Designing a minibinder for a protein from the Sulfolobaceae plasmid pARN4

The starting design was an 86-residue minibinder, modelled with its third strand paired to a strand of the target and its second helix resting alongside. The target was a protein, or possibly one domain of it, encoded by plasmid pARN4 of the Sulfolobaceae. Every structure and outcome here came from computation, and none from binding measurements.

Target: MAEVSKLLIPGVTVSKMRSGKKEIYYVYLPLRFDKYLSHGKWSVTAITDQREILIGLRSLYKHGNYFILTLPISLKQIWEQYLGKEIDLILEKAA

Starting design: MSEAEKIAEEVVEELAEKLKKLLKDVKIKVKPNFKPGVLELVFHIEGEEKDIPKSHRRYKKFLKKFLEENKEKLKDFEVYIVIIIN

Here is the predicted structure of the unmutated complex.
Amino acid sequence: MAEVSKLLIPGVTVSKMRSGKKEIYYVYLPLRFDKYLSHGKWSVTAITDQREILIGLRSLYKHGNYFILTLPISLKQIWEQYLGKEIDLILEKAA
Amino acid sequence: MSEAEKIAEEVVEELAEKLKKLLKDVKIKVKPNFKPGVLELVFHIEGEEKDIPKSHRRYKKFLKKFLEENKEKLKDFEVYIVIIIN
Repeated sequence: MAEVSKLLIPGVTVSKMRSGKKEIYYVYLPLRFDKYLSHGKWSVTAITDQREILIGLRSLYKHGNYFILTLPISLKQIWEQYLGKEIDLILEKAA
Repeated sequence: MSEAEKIAEEVVEELAEKLKKLLKDVKIKVKPNFKPGVLELVFHIEGEEKDIPKSHRRYKKFLKKFLEENKEKLKDFEVYIVIIIN
């Protein structure tokens, strides 16, 4: 099967969880994208209704049945604005 | 192929034609992929990195409106979107 290295995932929901004193922002990726995704490093750009956010390299891995992507805490103010709301992501597989 | 699938293919062909008119800075193709109860719209976008996010915002607005306008023709399917950047 031809390997797709770059895709746009629309409509992922920003979520937050607390792990001890740490806040973790994340999205789950829809199962329909599983065949295009793999564990490893991916370059991530978030697209909101207002701007593009260059997140940079993030590890992509399965959490339960879903691939999960954590969002950088340094941009907490942005993720708080979008809690429970959808953003879009561009993912490009890093070597 | 069912009658519902034939109707959906016509809707997707109309969508493809309209997207070509809407988007000048990127090349976009859309094809249907049918599964039981599901219509997966597979988009292929080719363009420069600076053009893809803004084109996405433009076709995203258009696509939402287009699917709502055609919801009766697509009523037999849950519609999902997959977007691949070439």

On the third strand, binder I83 and I85 made backbone hydrogen bonds with target L8 and K6, while binder Y80 and I81 met target R32. On the second helix, binder P53 and H56 lay against target I47, and binder E49, R57 and K60 formed salt bridges with target K6, E52 and D88, respectively. Each round compared one replacement in the binder with the reference, the best design up to then.

The first round, P53→I in the second helix, was strongly favored by the calculation. Proline had touched target I47 and E52. Isoleucine kept both and also reached target I90, although binder R57 stopped packing against target R51. The larger side chain probably filled this partly hydrophobic patch better, and removing proline may also have steadied the helix. This design became the reference.

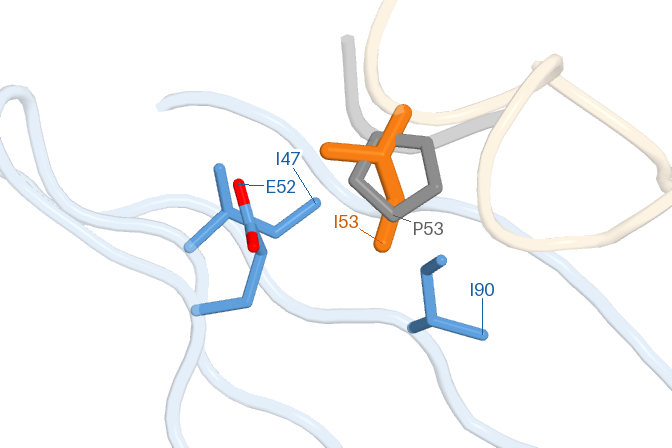
P53→I with target I47, E52 and I90, showing the old side chain in gray, the new one in orange and target residues in blue. Only one of the repeated predictions is pictured each time, with dashes for its possible hydrogen bonds; the text counts only contacts that most of the models share.

With I83→L in the third strand, the design was predicted to bind worse. Leucine preserved the backbone pairing and packing with target L8 but lost touch with target P10. The two side chains are equal in size, so shape probably mattered, and isoleucine's branch near the backbone generally suits strands.

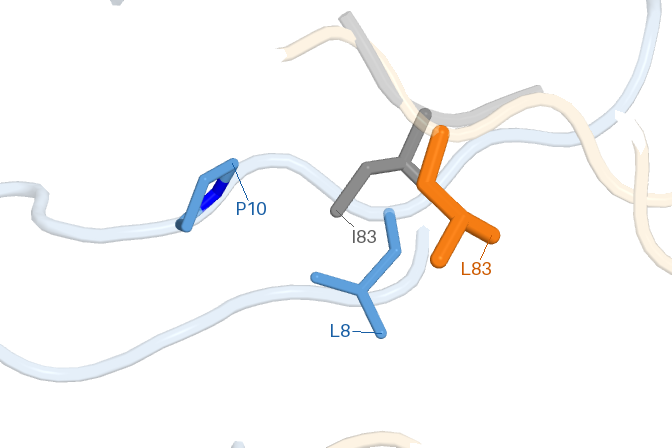
I83→L with target L8 and P10.

E49→L in the second helix was expected to hurt. Both side chains lay against target I90, but only glutamate could form the salt bridge with target K6. Extra hydrophobic surface apparently did not make up for the lost charge pair.

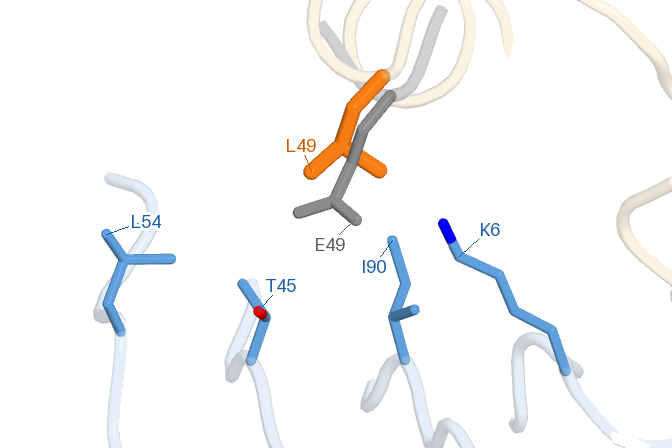
E49→L with target K6, T45, L54 and I90.

Next came L41→I in the second strand, which was expected to help. Neither residue made lasting contact with the target, so the contacts did not explain the gain. Isoleucine may have supported the binder's own sheet better. The replacement joined I53 in the reference.

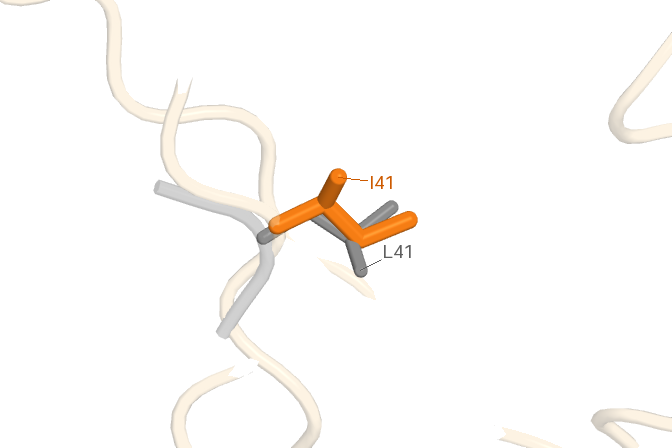
L41→I, with no target residue near enough to draw.

Y80→S in the third strand left predicted binding about the same. Tyrosine had rested against target R32, which serine only grazed, and a backbone hydrogen bond from binder I81 to that arginine reappeared. The aromatic ring seemed dispensable, but with no clear gain the reference kept it.

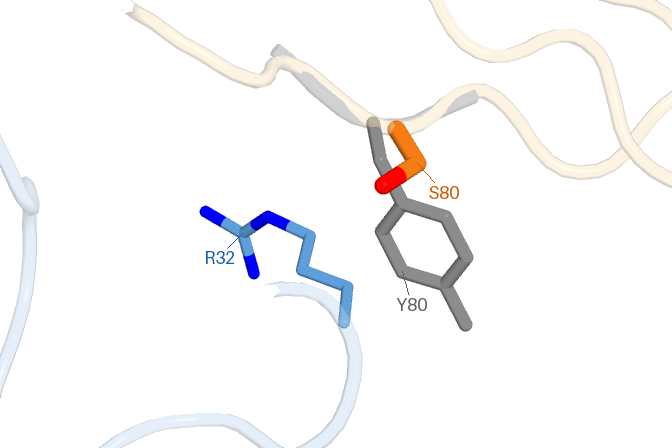
Y80→S with target R32.

The calculation disfavored R57→K in the second helix. Arginine had combined a salt bridge to target E52 with hydrogen bonds to the backbone of target T48 and R51, in a loop. Lysine held only the salt bridge. Positive charge alone was apparently not enough, as arginine's broad guanidinium group can engage several acceptors at once.

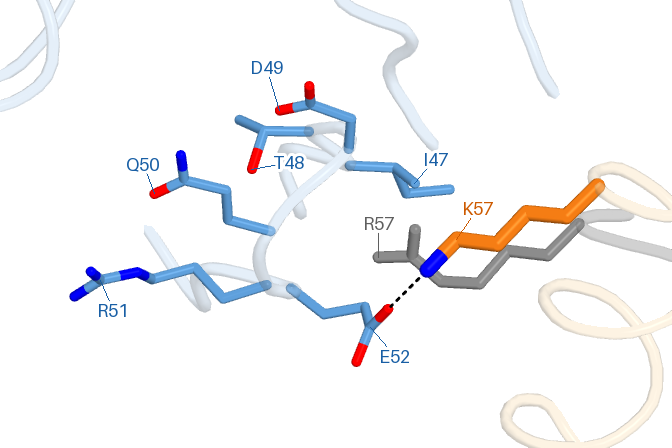
R57→K with target I47, T48, D49, Q50, R51 and E52.

At the same position, R57→T was predicted to bind far worse. Short and uncharged, threonine lost both the loop hydrogen bonds and the salt bridge with target E52. Together with the milder setback for lysine, this suggested that both kinds of interaction contributed.

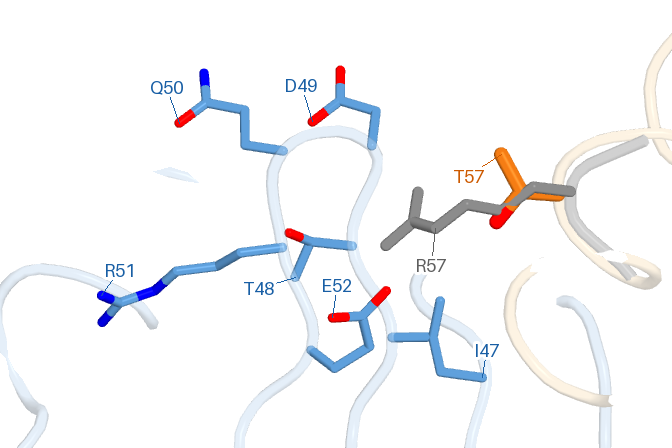
R57→T with target I47, T48, D49, Q50, R51 and E52.

K60→Y, further along that helix, was strongly disfavored by the calculation. Tyrosine settled against target P10 but gave up lysine's salt bridge with target D88. The backbone bond from binder I81 to target R32 also appeared. Neither addition seemed to compensate for removing the aspartate's positive partner.

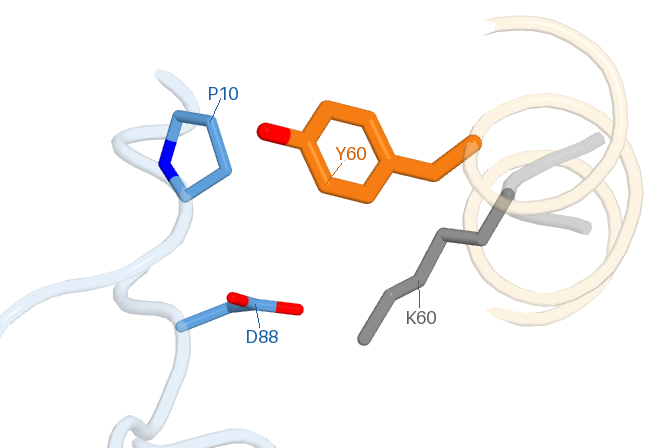
K60→Y with target P10 and D88.

I85→V in the third strand was expected to hurt greatly. Valine kept the backbone pairing and packing with target K6 but no longer reached target L7 or I90, and the bond from binder I81 to target R32 showed up again. Valine is just one carbon smaller, which suggested that this hydrophobic site needed isoleucine's full length.

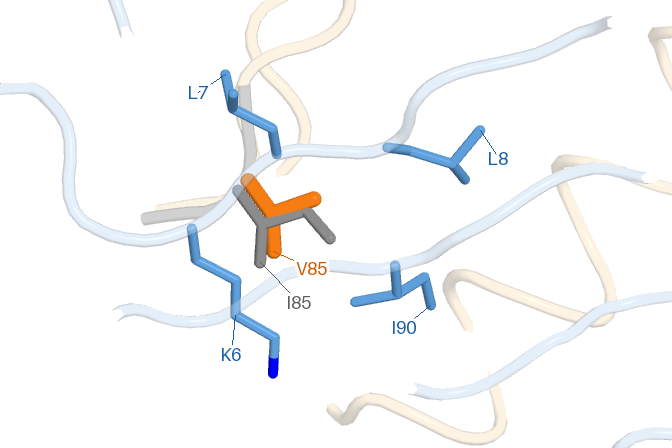
I85→V with target K6, L7, L8 and I90.

Another round in that strand, I83→T, gave a design predicted to bind worse. Like isoleucine, threonine paired with the backbone of target L8 and packed against it, so the contacts alone gave no reason for the drop. Threonine is branched near the backbone but smaller and polar. Taken with leucine, it suggested that the position needed both isoleucine's shape and its hydrophobic bulk.

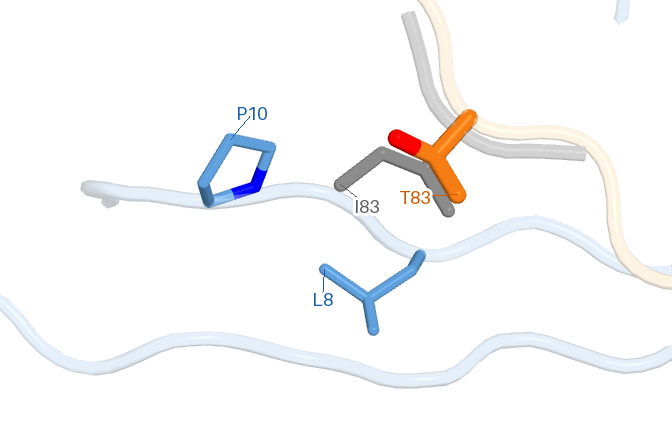
I83→T with target L8 and P10.

The calculation favored Y80→G in the third strand. Glycine hardly touched target R32, but binder V82 now packed against that arginine and binder I81 hydrogen-bonded to it. That bond had also appeared in neutral and disfavored designs, so it was unlikely to be the whole explanation. Having no side chain may have let the strand settle against the arginine in a way that serine did not allow. G80 was carried into the reference.

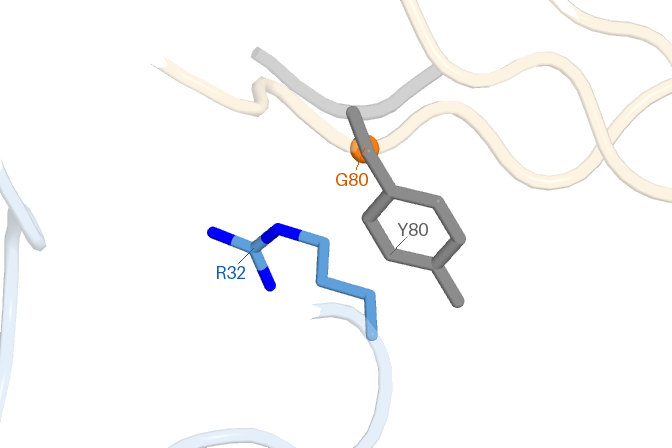
Y80→G with target R32.

E17→K in the first helix made no clear difference to the prediction. Neither residue engaged the target steadily, which probably explained why the charge reversal was tolerated. Binder I85 lost its packing against target L7 in this model, with no evident cost. The reference stayed as it was.

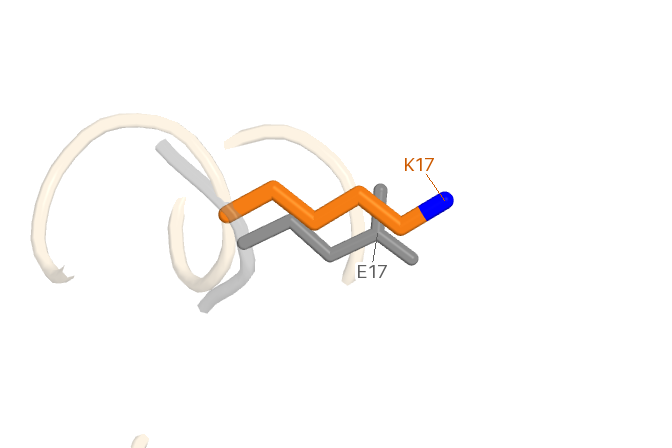
E17→K, with no target residue near enough to draw.

For R58→K in the second helix, predicted binding was essentially unchanged. Unlike neighboring binder R57, this position had no stable partner on the target with either side chain, so arginine's extra hydrogen-bonding capacity apparently went unused there. The replacement was not kept.

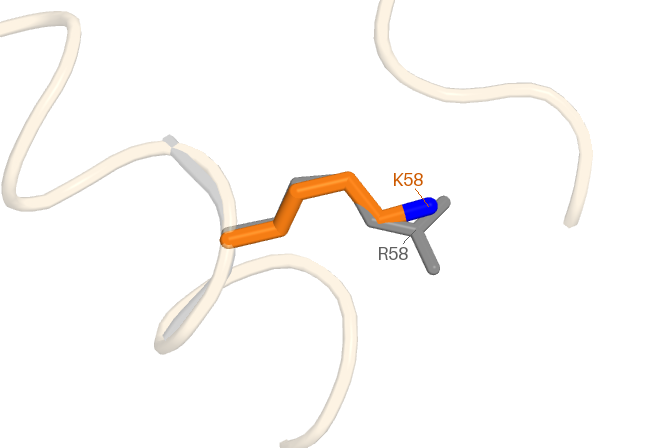
R58→K, with no target residue near enough to draw.

With I53→W in the second helix, the design was predicted to bind far worse. Isoleucine had fitted against target I47, E52 and I90, whereas the tryptophan design could not be placed reliably on the target, leaving its contacts unknown. The site may have had room for more than proline but not for a large, rigid double ring.

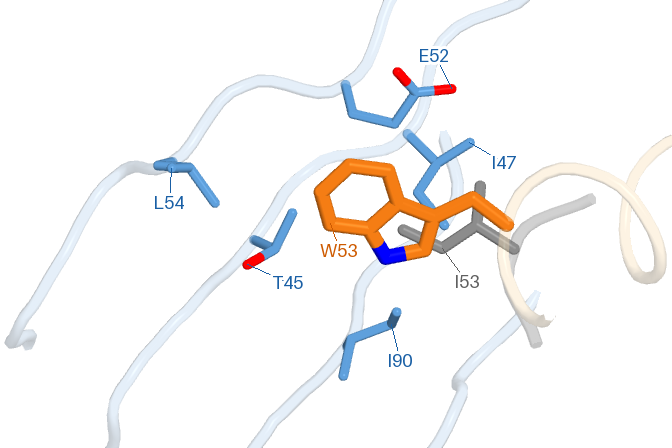
I53→W with target T45, I47, E52, L54 and I90.

N33→E in the first strand was neither favored nor disfavored. Asparagine had only brushed target K35, and glutamate formed a salt bridge with it. A charge pair exposed to water often gains little over leaving both groups solvated, which may have applied here. The reference retained asparagine.

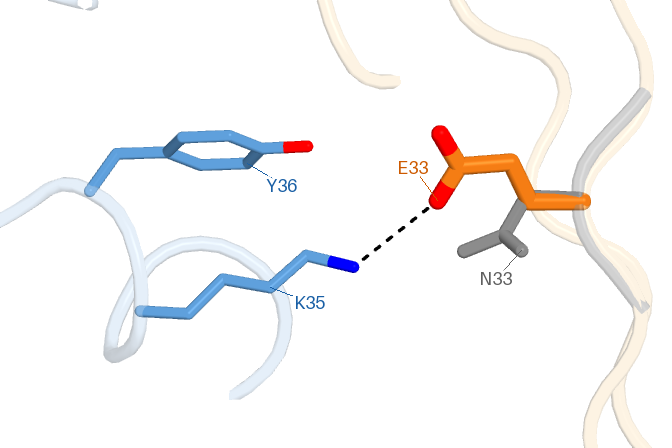
N33→E with target K35 and Y36.

S55→A in the second helix had no appreciable predicted effect. Neither small side chain held any contact with the target. Alanine generally suits helices better than serine, but no benefit showed, and it was not adopted.

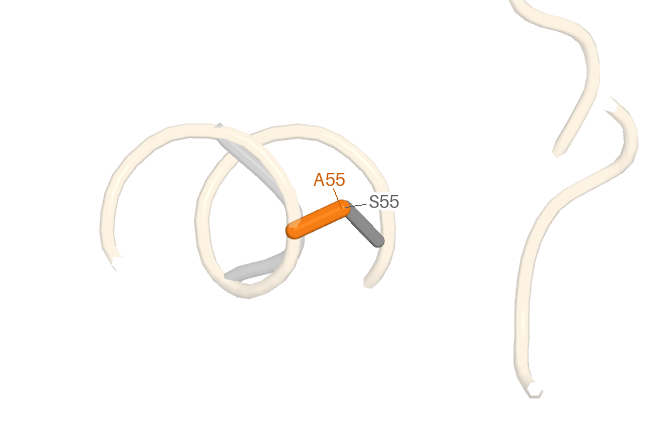
S55→A, with no target residue near enough to draw.

E10→K in the first helix came out about level with the reference in the calculation and was set aside. As at binder position 17, neither the acidic nor the basic side chain had a steady target contact, so charge there seemed to matter little.

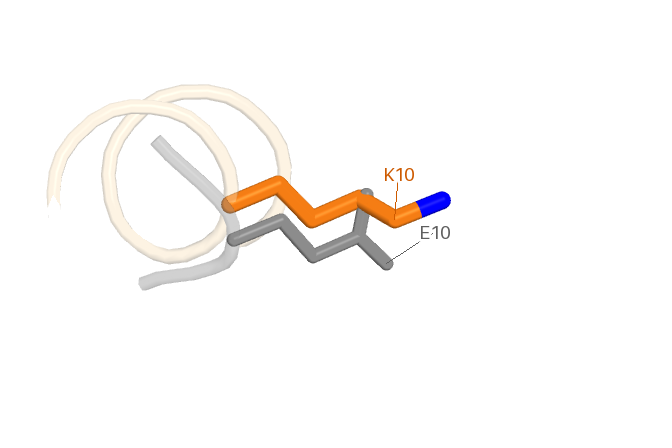
E10→K, with no target residue near enough to draw.

The best design overall carried P53→I, L41→I and Y80→G. It was predicted to bind far better than the starting design, and its interface was modelled with confidence.

Final design: MSEAEKIAEEVVEELAEKLKKLLKDVKIKVKPNFKPGVLEIVFHIEGEEKDIIKSHRRYKKFLKKFLEENKEKLKDFEVGIVIIIN

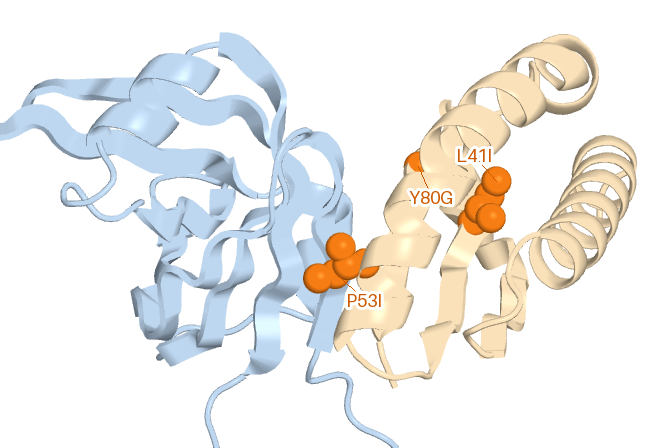
The final complex, with the target in pale blue, the binder in pale orange and side chains that differ from the start as orange spheres.

Against this target, the predictions favored a binder strand paired with the backbone of target K6 and L8, with isoleucine at binder position 83 against target L8 and P10, and at 85 against target L7 and I90. On the helix, they favored a medium-sized hydrophobic residue at 53 to cover target I47 and I90. The charged side chains worth preserving were binder E49 for target K6, binder K60 for target D88, and binder R57 for both target E52 and the adjoining loop backbone. Glycine was preferred at binder position 80, near target R32, and isoleucine at 41, away from direct contact. The calculation disfavored shrinking or reshaping the isoleucines at 83 and 85, placing tryptophan at 53, substituting even lysine at 57, and trading those salt bridges for uncharged side chains. A new salt bridge to target K35 and charge reversals in the binder's first helix brought no predicted gain.